Biochemist: The target is an EthD domain-containing protein from Chaetothyriales: MGLDKSPKNPTFEMLSEKAGGNRQPYYKIMFFLNKKPDISDEDFHKHWEMVHADLTVATKAFRDVSILRYVQYHQTTEIKTEASSLGLTCLPYDGCTEMYVKDLNDWKSFTDSPEFKSVLASDSRRFIGQASVMVGYESVIYGDAIPSLGGKDGVSRSDL

The starting minibinder is: MDTEDLFAELYDRHSKKFKGNPDVLSRFSRKFLKFFNENEDDPDPDEILEAFEDWFEDFLRDLAAE

In silico complex, binder last:
């Protein structure tokens, strides 16, 4: 009667070394933004969410390239204050633009477009002071994937 | 001046006039995008500028009629 040498702490097979994790089939490009110093926090977030967002998705260039998902992540002063009161140290950015692409060349095609260079870039200079970029992939650990992007769910609540 | 630079300059200069009114600014931005797409192939900056001035006067007139 031999003992099976199973792993000491087996949990979820999809997170195992053999499975290789749960990497989603897209890149995520994150542009961490700071507002121009001479505009208010409120004006930055309003212009970005209401004016710049609408203008961006209205371009033919946006429709023609394969940007899979566009999300704005807003870190307002009120949110930073609330997070700080809970002991969190927030990064010193006003927000993050998240772009989901299958290929990084799709983003390059968008930024090379005439509409981007003449109109979107000009509008960005109205409210964005600085931008820093991070590019990576998502590994979904717990919760639902984005099905329209070919993603695979992580661990579900029913499996906990 | 490059025509791309001219469009960018026209956008920057005139969008500032609607500072503080995001609804009007959004309408300006969308209609400017249409103006850009209709005029981007014109190689003559003076013709672009003349067309813009006529277009902007119409935009202001339409805005005032509301």
């Amino acid at each position: 009667m031999g003992l099976d040498k199973s792993p000491k702490n087996p949990t979820f097979e999809m997170l195992s070394e053999k499975a290789g994790g749960n990497r989603q089939p897209y890149y995520k490009i994150m542009f961490f933004l700071n507002k121009k110093p001479d505009i208010s926090d409120e004006d930055f977030h309003k212009h970005w969410e209401m004016v710049h967002a609408d203008l961006t998705v209205a371009t033919k260039a946006f429709r023609d390239v394969s940007i899979l998902r566009y999300v704005q992540y807003h870190q307002t002063t009120e949110i930073k204050t609330e997070a700080s009161s809970l002991g969190l140290t927030c990064l010193p950015y006003d927000g993050c633009t998240e772009m989901y692409v299958k290929d990084l060349n799709d983003w390059k095609s968008f930024t090379d477009s005439p509409e981007f260079k003449s109109v979107l870039a000009s509008d960005s200079r109205r409210f964005i002071g600085q931008a820093s970029v991070m590019v990576g992939y998502e590994s979904v650990i717990y919760g639902d994937a984005i099905p329209s992007l070919g993603g695979k769910d992580g661990v579900s609540r029913s499996d906990l | 001046m490059d025509t791309e630079d001219l469009f960018a300059e026209l956008y920057d200069r005139h969008s500032k006039k609607f500072k503080g009114n995001p609804d009007v600014l959004s309408r300006f931005s969308r209609k400017f995008l249409k103006f850009f797409n209709e005029n981007e192939d014109d190689p003559d900056p003076d013709e672009i500028l003349e067309a813009f001035e006529d277009w902007f006067e119409d935009f202001l007139r339409d805005l005032a009629a509301e």

Structural biologist: All structures and outcomes here are a model's predictions, plausible but unmeasured.

Biochemist: Is it correct that the binder mutant L33I+E40Q is predicted to outperform the starting template?

Structural biologist: No, it is predicted to do far worse. Binder Leu33 sits against target Leu55, Ala58, Thr59, Glu115 and Val119, while binder Glu40 only grazes target Pro114. The mutant cannot be placed reliably. Isoleucine's branching may fit this patch poorly, but neither substitution is tested alone.

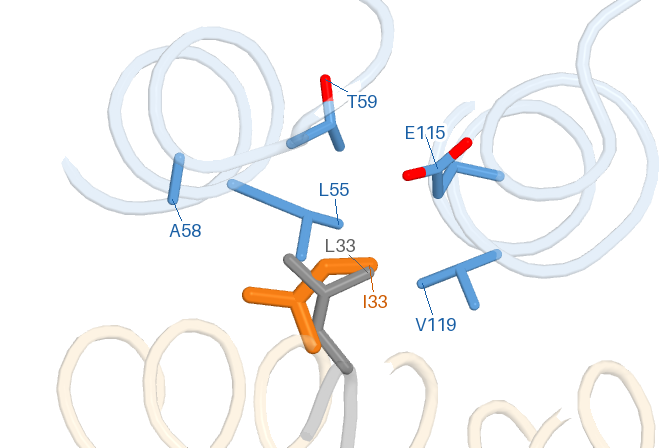
L33I, with the old side chain gray, the new one orange, and target Leu55, Ala58, Thr59, Glu115 and Val119 blue. These views use one predicted model apiece and draw its polar contacts as dashes; the description keeps to bonds found in a majority of the models.

Biochemist: Does P22I do anything to predicted binding?

Structural biologist: Yes, predicted binding strengthens, and this becomes the template. In binder helix 2, isoleucine keeps proline's contacts with target Lys46 and Met50 and also reaches Val51. The larger side chain probably covers this hydrophobic patch better.

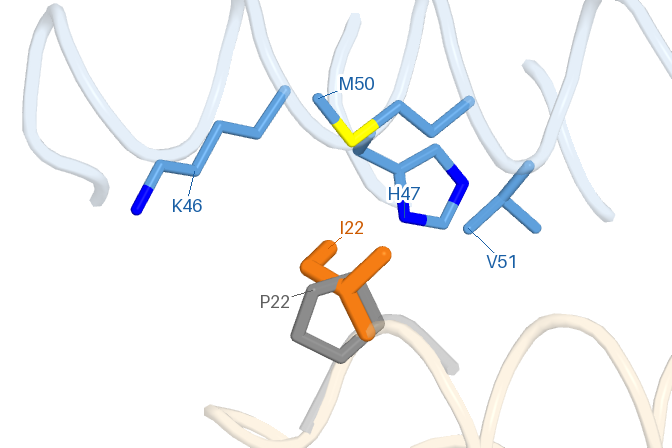
P22I beside target Lys46, His47, Met50 and Val51.

Biochemist: Which direction does modelled binding move with S15A?

Structural biologist: It stays about flat in the model, so the template stands. Ser15 in binder helix 1 hydrogen-bonds to target Arg126, whereas alanine just rests against it. That bond appears dispensable.

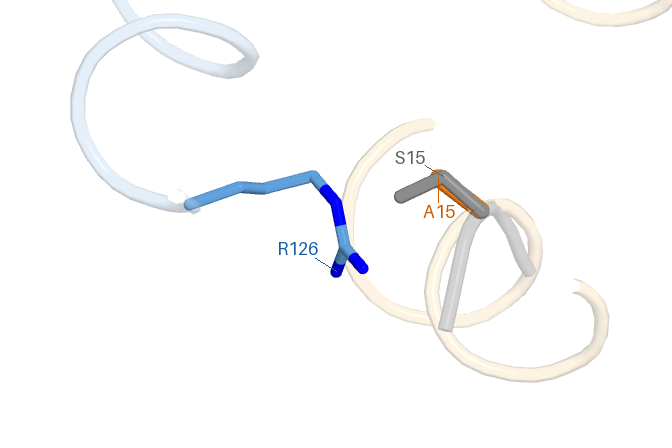
S15A beside target Arg126.

Biochemist: In the model, does D12S+K19I tighten or loosen the complex?

Structural biologist: It greatly loosens the modelled complex. Binder Asp12 and loop residue Lys19 only brush target Arg126. Serine adds a backbone hydrogen bond to that arginine, isoleucine remains peripheral, and binder Lys16 loses contact with it. These changes don't explain so large a drop.

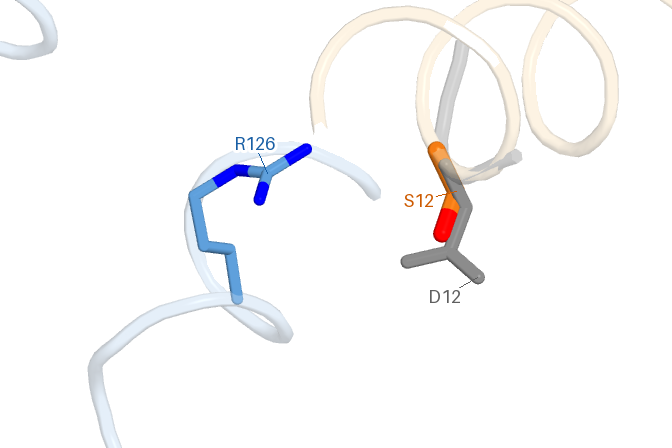
D12S beside target Arg126.

Biochemist: Does L25D+S26R bring stronger predicted binding than the template's?

Structural biologist: Yes, stronger binding is predicted, and both are kept. In binder helix 2, Asp25 gives up leucine's contact with target His47, retains Val51 and forms a salt bridge with Arg126. Binder Arg26, replacing a marginal serine, lies against target Val51 and pairs with Asp54. Matching charges plausibly helps, though I can't divide the credit.

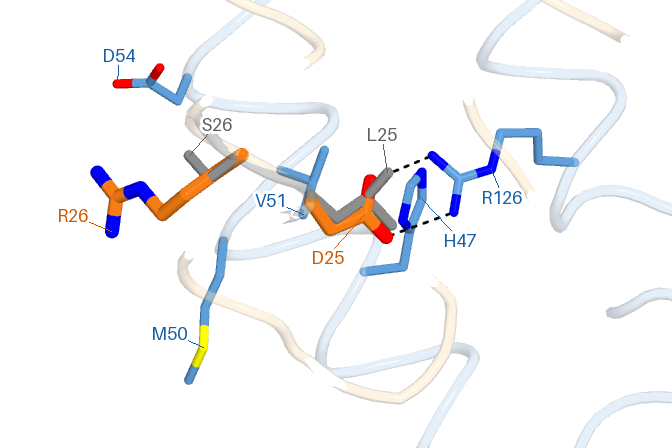
L25D+S26R among target His47, Met50, Val51, Asp54 and Arg126.

Biochemist: Is it fair to say S15D+L33N is predicted to outperform the template?

Structural biologist: No, its predicted performance is far poorer. Binder Asp15 adds a backbone hydrogen bond to target Arg126. Binder Asn33 hydrogen-bonds to target Glu115 but loses leucine's packing against Ala58 and Thr59. A polar amide may suit this largely nonpolar patch badly, although the aspartate could contribute.

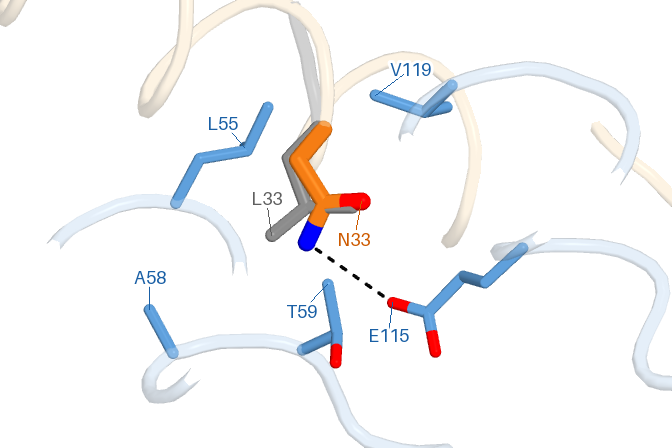
L33N among target Leu55, Ala58, Thr59, Glu115 and Val119.

Biochemist: Does F32D affect computed binding at all?

Structural biologist: Yes, computed binding weakens sharply. Phe32 in binder helix 2 leans on target Val119, and with aspartate no dependable arrangement emerges. Putting a charge in place of a ring against valine is probably costly.

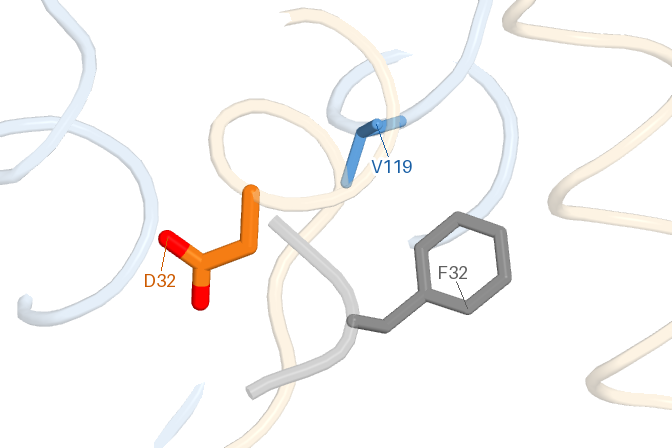
F32D, laid onto the earlier design's pose, beside target Val119.

Biochemist: Which way does predicted binding go with E4P+R26K?

Structural biologist: The prediction hardly moves, and neither is kept. Binder Pro4 retains a backbone hydrogen bond to target Ser118 but loses Lys117. Binder Lys26 touches target Asp54 without arginine's salt bridge or Val51 contact, suggesting that bridge isn't essential.

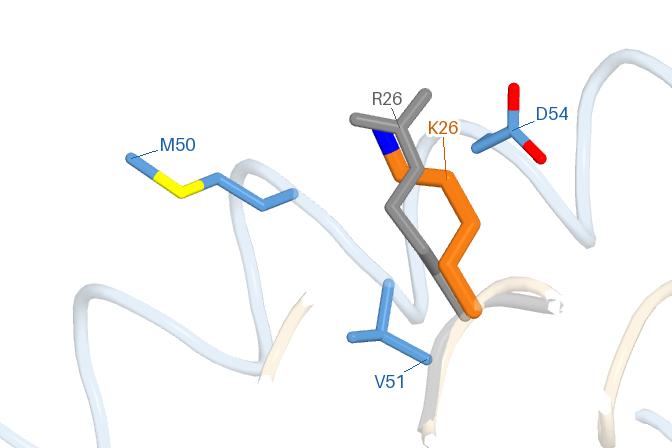
R26K beside target Met50, Val51 and Asp54.

Biochemist: Does E53R tighten or loosen the modelled complex?

Structural biologist: Neither; the modelled complex is about as tight. This position in binder helix 3 makes no lasting target contact with either charge.

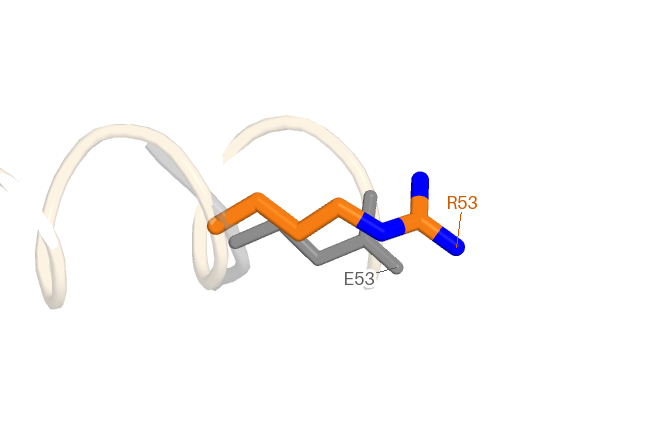
E53R, with no target residue close enough to draw.

Biochemist: Is S15E+D25Y expected to give stronger binding?

Structural biologist: No, much weaker binding is expected. Binder position 15 loses target Arg126. Binder Tyr25 touches target His47, Val51 and Arg126 and hydrogen-bonds to Asp123, but aspartate's salt bridge disappears, as does binder Tyr11's hydrogen bond to target Asp123. The added ring may disrupt better interactions than it supplies, though its effect isn't isolated.

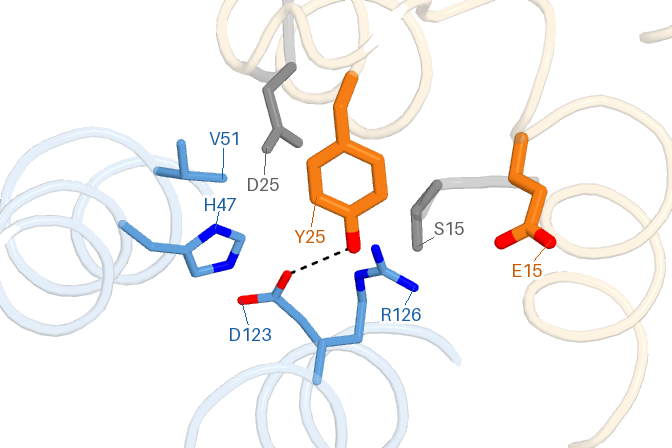
S15E+D25Y among target His47, Val51, Asp123 and Arg126.

Biochemist: Is it correct that E4L+D12E outperforms the template in the model?

Structural biologist: Correct; it is predicted to bind better and becomes the template. In binder helix 1, Leu4 keeps glutamate's contacts and adds packing against target Pro114 and Ser118. Binder Glu12 forms a salt bridge with target Arg125, where the shorter aspartate has no stable partner. Nonpolar coverage, longer reach or both could be responsible.

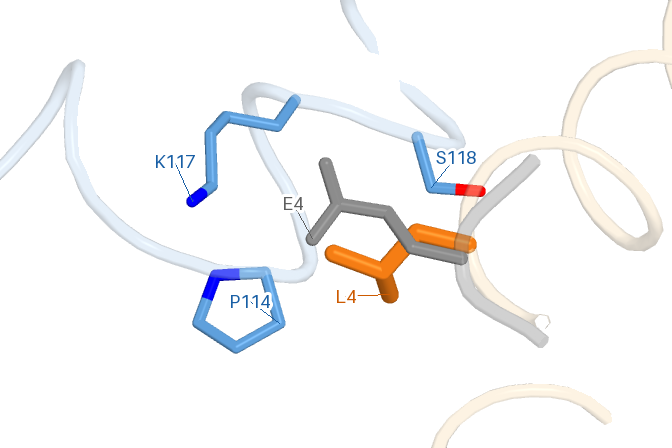
E4L beside target Pro114, Lys117 and Ser118.

Biochemist: Does A8G+S15A do anything to modelled binding?

Structural biologist: Not really; it is predicted to be neutral and isn't kept. Binder Gly8 trades alanine's packing against target Ser118 for an extra backbone hydrogen bond, to Ser122. Binder Ala15 still touches target Arg126.

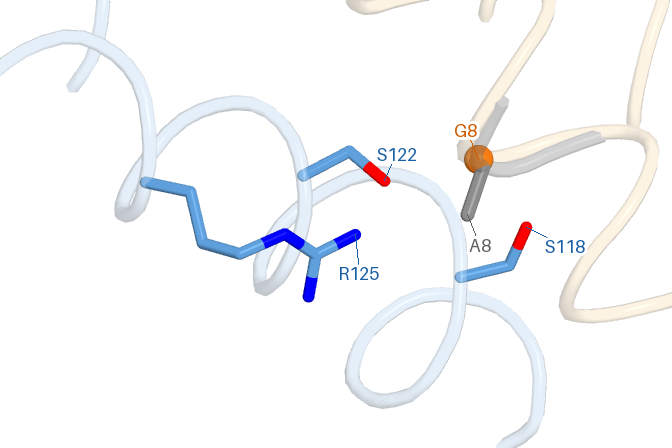
A8G beside target Ser118, Ser122 and Arg125.

Biochemist: Which direction does computed binding take with A8Y+F36L?

Structural biologist: Downward, in the prediction. Binder Tyr8 gains contacts with target Ala121, Ser122 and Arg125. However, binder Leu36 keeps only target Val119, while phenylalanine also covers Pro114, Glu115 and Ser118, and binder Leu4 loses target Ser118. Lost aromatic coverage or crowding by tyrosine could explain it.

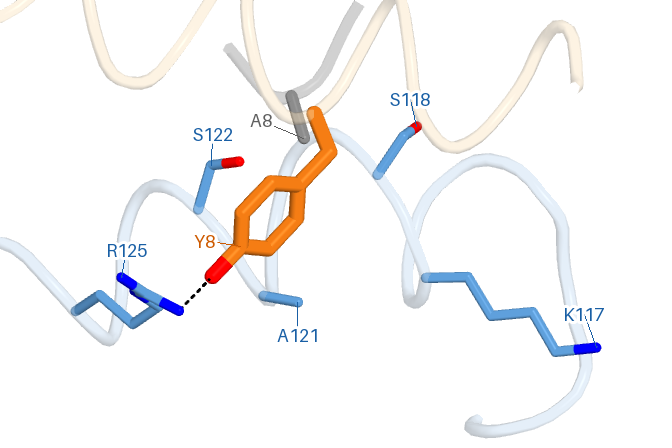
A8Y among target Lys117, Ser118, Ala121, Ser122 and Arg125.

Biochemist: In the model, does D62E+L63V tighten or loosen the complex?

Structural biologist: Neither; modelled binding is essentially unchanged. Both positions lie in binder helix 3, without persistent target contacts before or after.

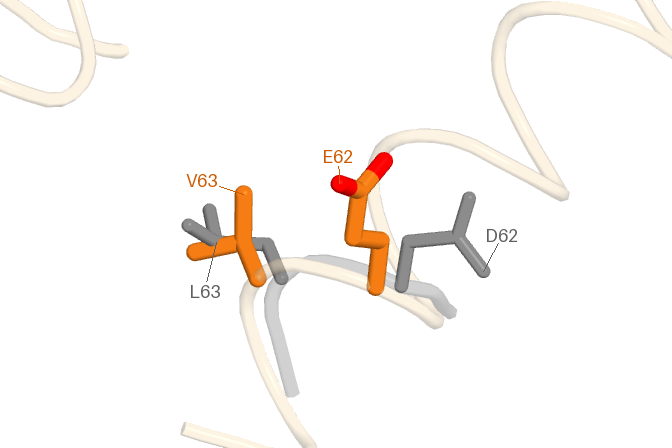
D62E+L63V, with no target residue near enough to show.

Biochemist: Does K19V bring about stronger predicted binding?

Structural biologist: No, predicted binding roughly matches the template's. The binder's loop lysine skims target Ile39, Asp43 and Arg126, and valine skims only Arg126, so little seems at stake.

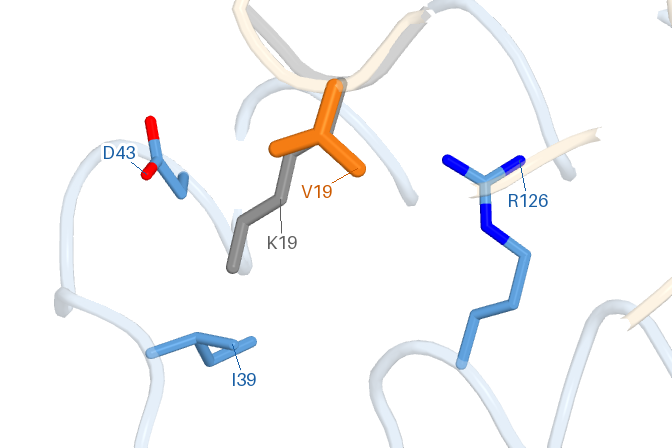
K19V near target Ile39, Asp43 and Arg126.

Biochemist: Would you say T3P+H14Y is predicted to beat the template?

Structural biologist: No, predicted performance is on par. These positions in binder helix 1 don't consistently engage the target with either the old or the new side chains.

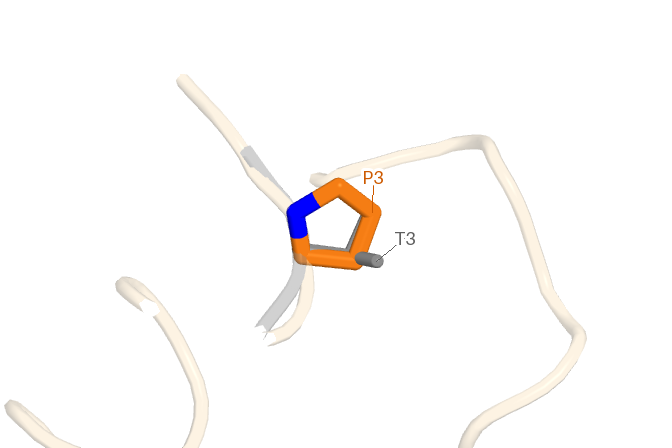
T3P, with no target residue within drawing range.

Biochemist: Does D5E change expected binding at all?

Structural biologist: Not really; it is expected to be neutral, so the template stays. Neither acid at this position in binder helix 1 holds a target contact. Binder Tyr11 loses its packing against target Val119 without evident cost.

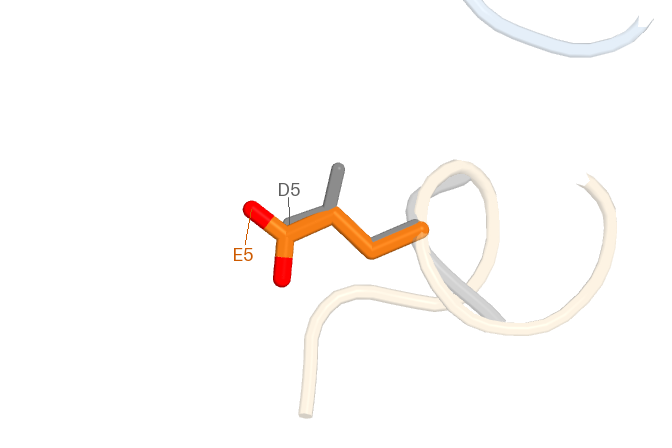
D5E, with no target residue close enough to appear.

Biochemist: Which way does modelled binding move with Y11Q+D25L?

Structural biologist: Modelled binding falls. Binder Gln11 still touches target Val119 and Ser122, but replaces tyrosine's hydrogen bond to Asp123 with one to Val119's backbone. Binder Leu25 keeps target Val51 but cannot pair with Arg126, and binder Arg26 loses its bridge to target Asp54. The depleted polar network is a plausible cause, with neither substitution singled out.

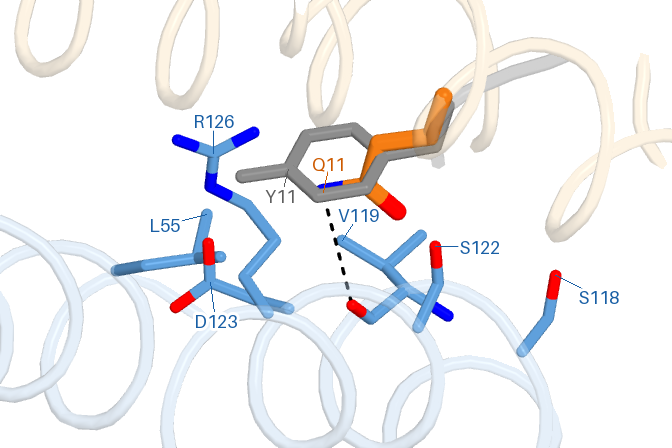
Y11Q among target Leu55, Ser118, Val119, Ser122, Asp123 and Arg126.

Biochemist: Does A8I+L33F tighten or loosen the computed complex?

Structural biologist: The computed complex becomes much looser. Binder Ile8 loses alanine's backbone hydrogen bond to target Ser118, and binder Leu4 loses its own. Binder Phe33 keeps target Leu55, Thr59 and Glu115 but loses Ala58 and Val119. Extra bulk at either position may prevent close seating.

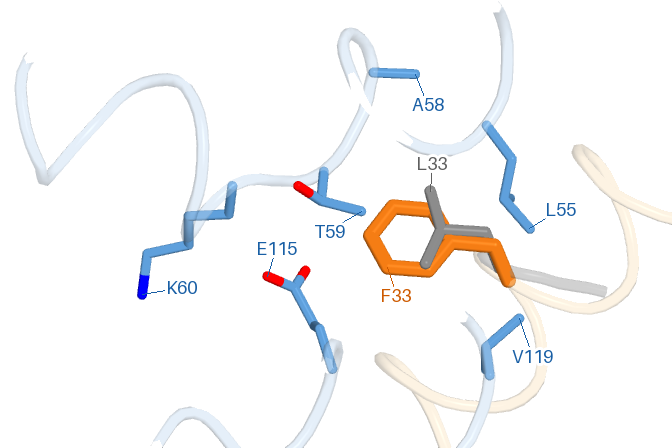
L33F among target Leu55, Ala58, Thr59, Lys60, Glu115 and Val119.

Biochemist: Which design is best overall?

Structural biologist: The one carrying E4L+D12E+P22I+L25D+S26R, predicted to bind far better than the start: MDTLDLFAELYERHSKKFKGNIDVDRRFSRKFLKFFNENEDDPDPDEILEAFEDWFEDFLRDLAAE

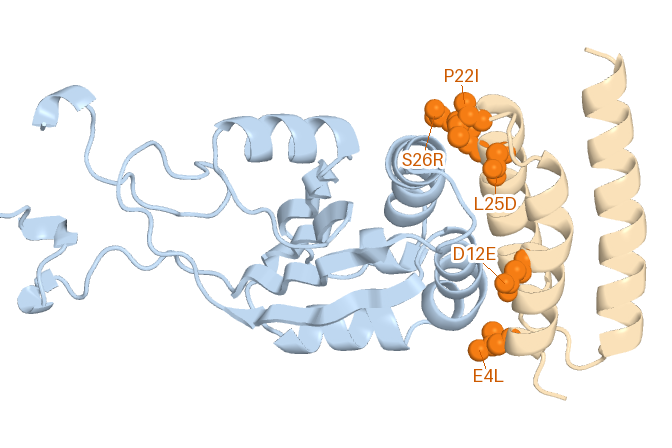
The final complex, with the target pale blue, the binder pale orange and the substituted side chains as orange spheres.

Biochemist: What does this target want from a binder?

Structural biologist: The predictions favor two helices presenting well-fitted nonpolar side chains. On binder helix 2, Ile22 covers target Met50 and Val51, Leu33 fits between target Leu55 and Val119, and the rings of Phe32 and Phe36 meet target Val119. On helix 1, they favor Leu4 against target Pro114, a small residue at position 8, and Tyr11 hydrogen-bonding to target Asp123.

They also favor complementary charges: binder Glu12 and Asp25 facing target Arg125 and Arg126, and binder Arg26 and Arg30 facing target Asp54. Most of these preferences rest on paired substitutions, and that for binder Arg30 on contacts alone.

They argue against aspartate at binder position 32 and, less directly, against replacing Leu33, enlarging Ala8, shrinking Tyr11 or Phe36, or removing Asp25's charge. The substitutions tried in helix 3 make little predicted difference.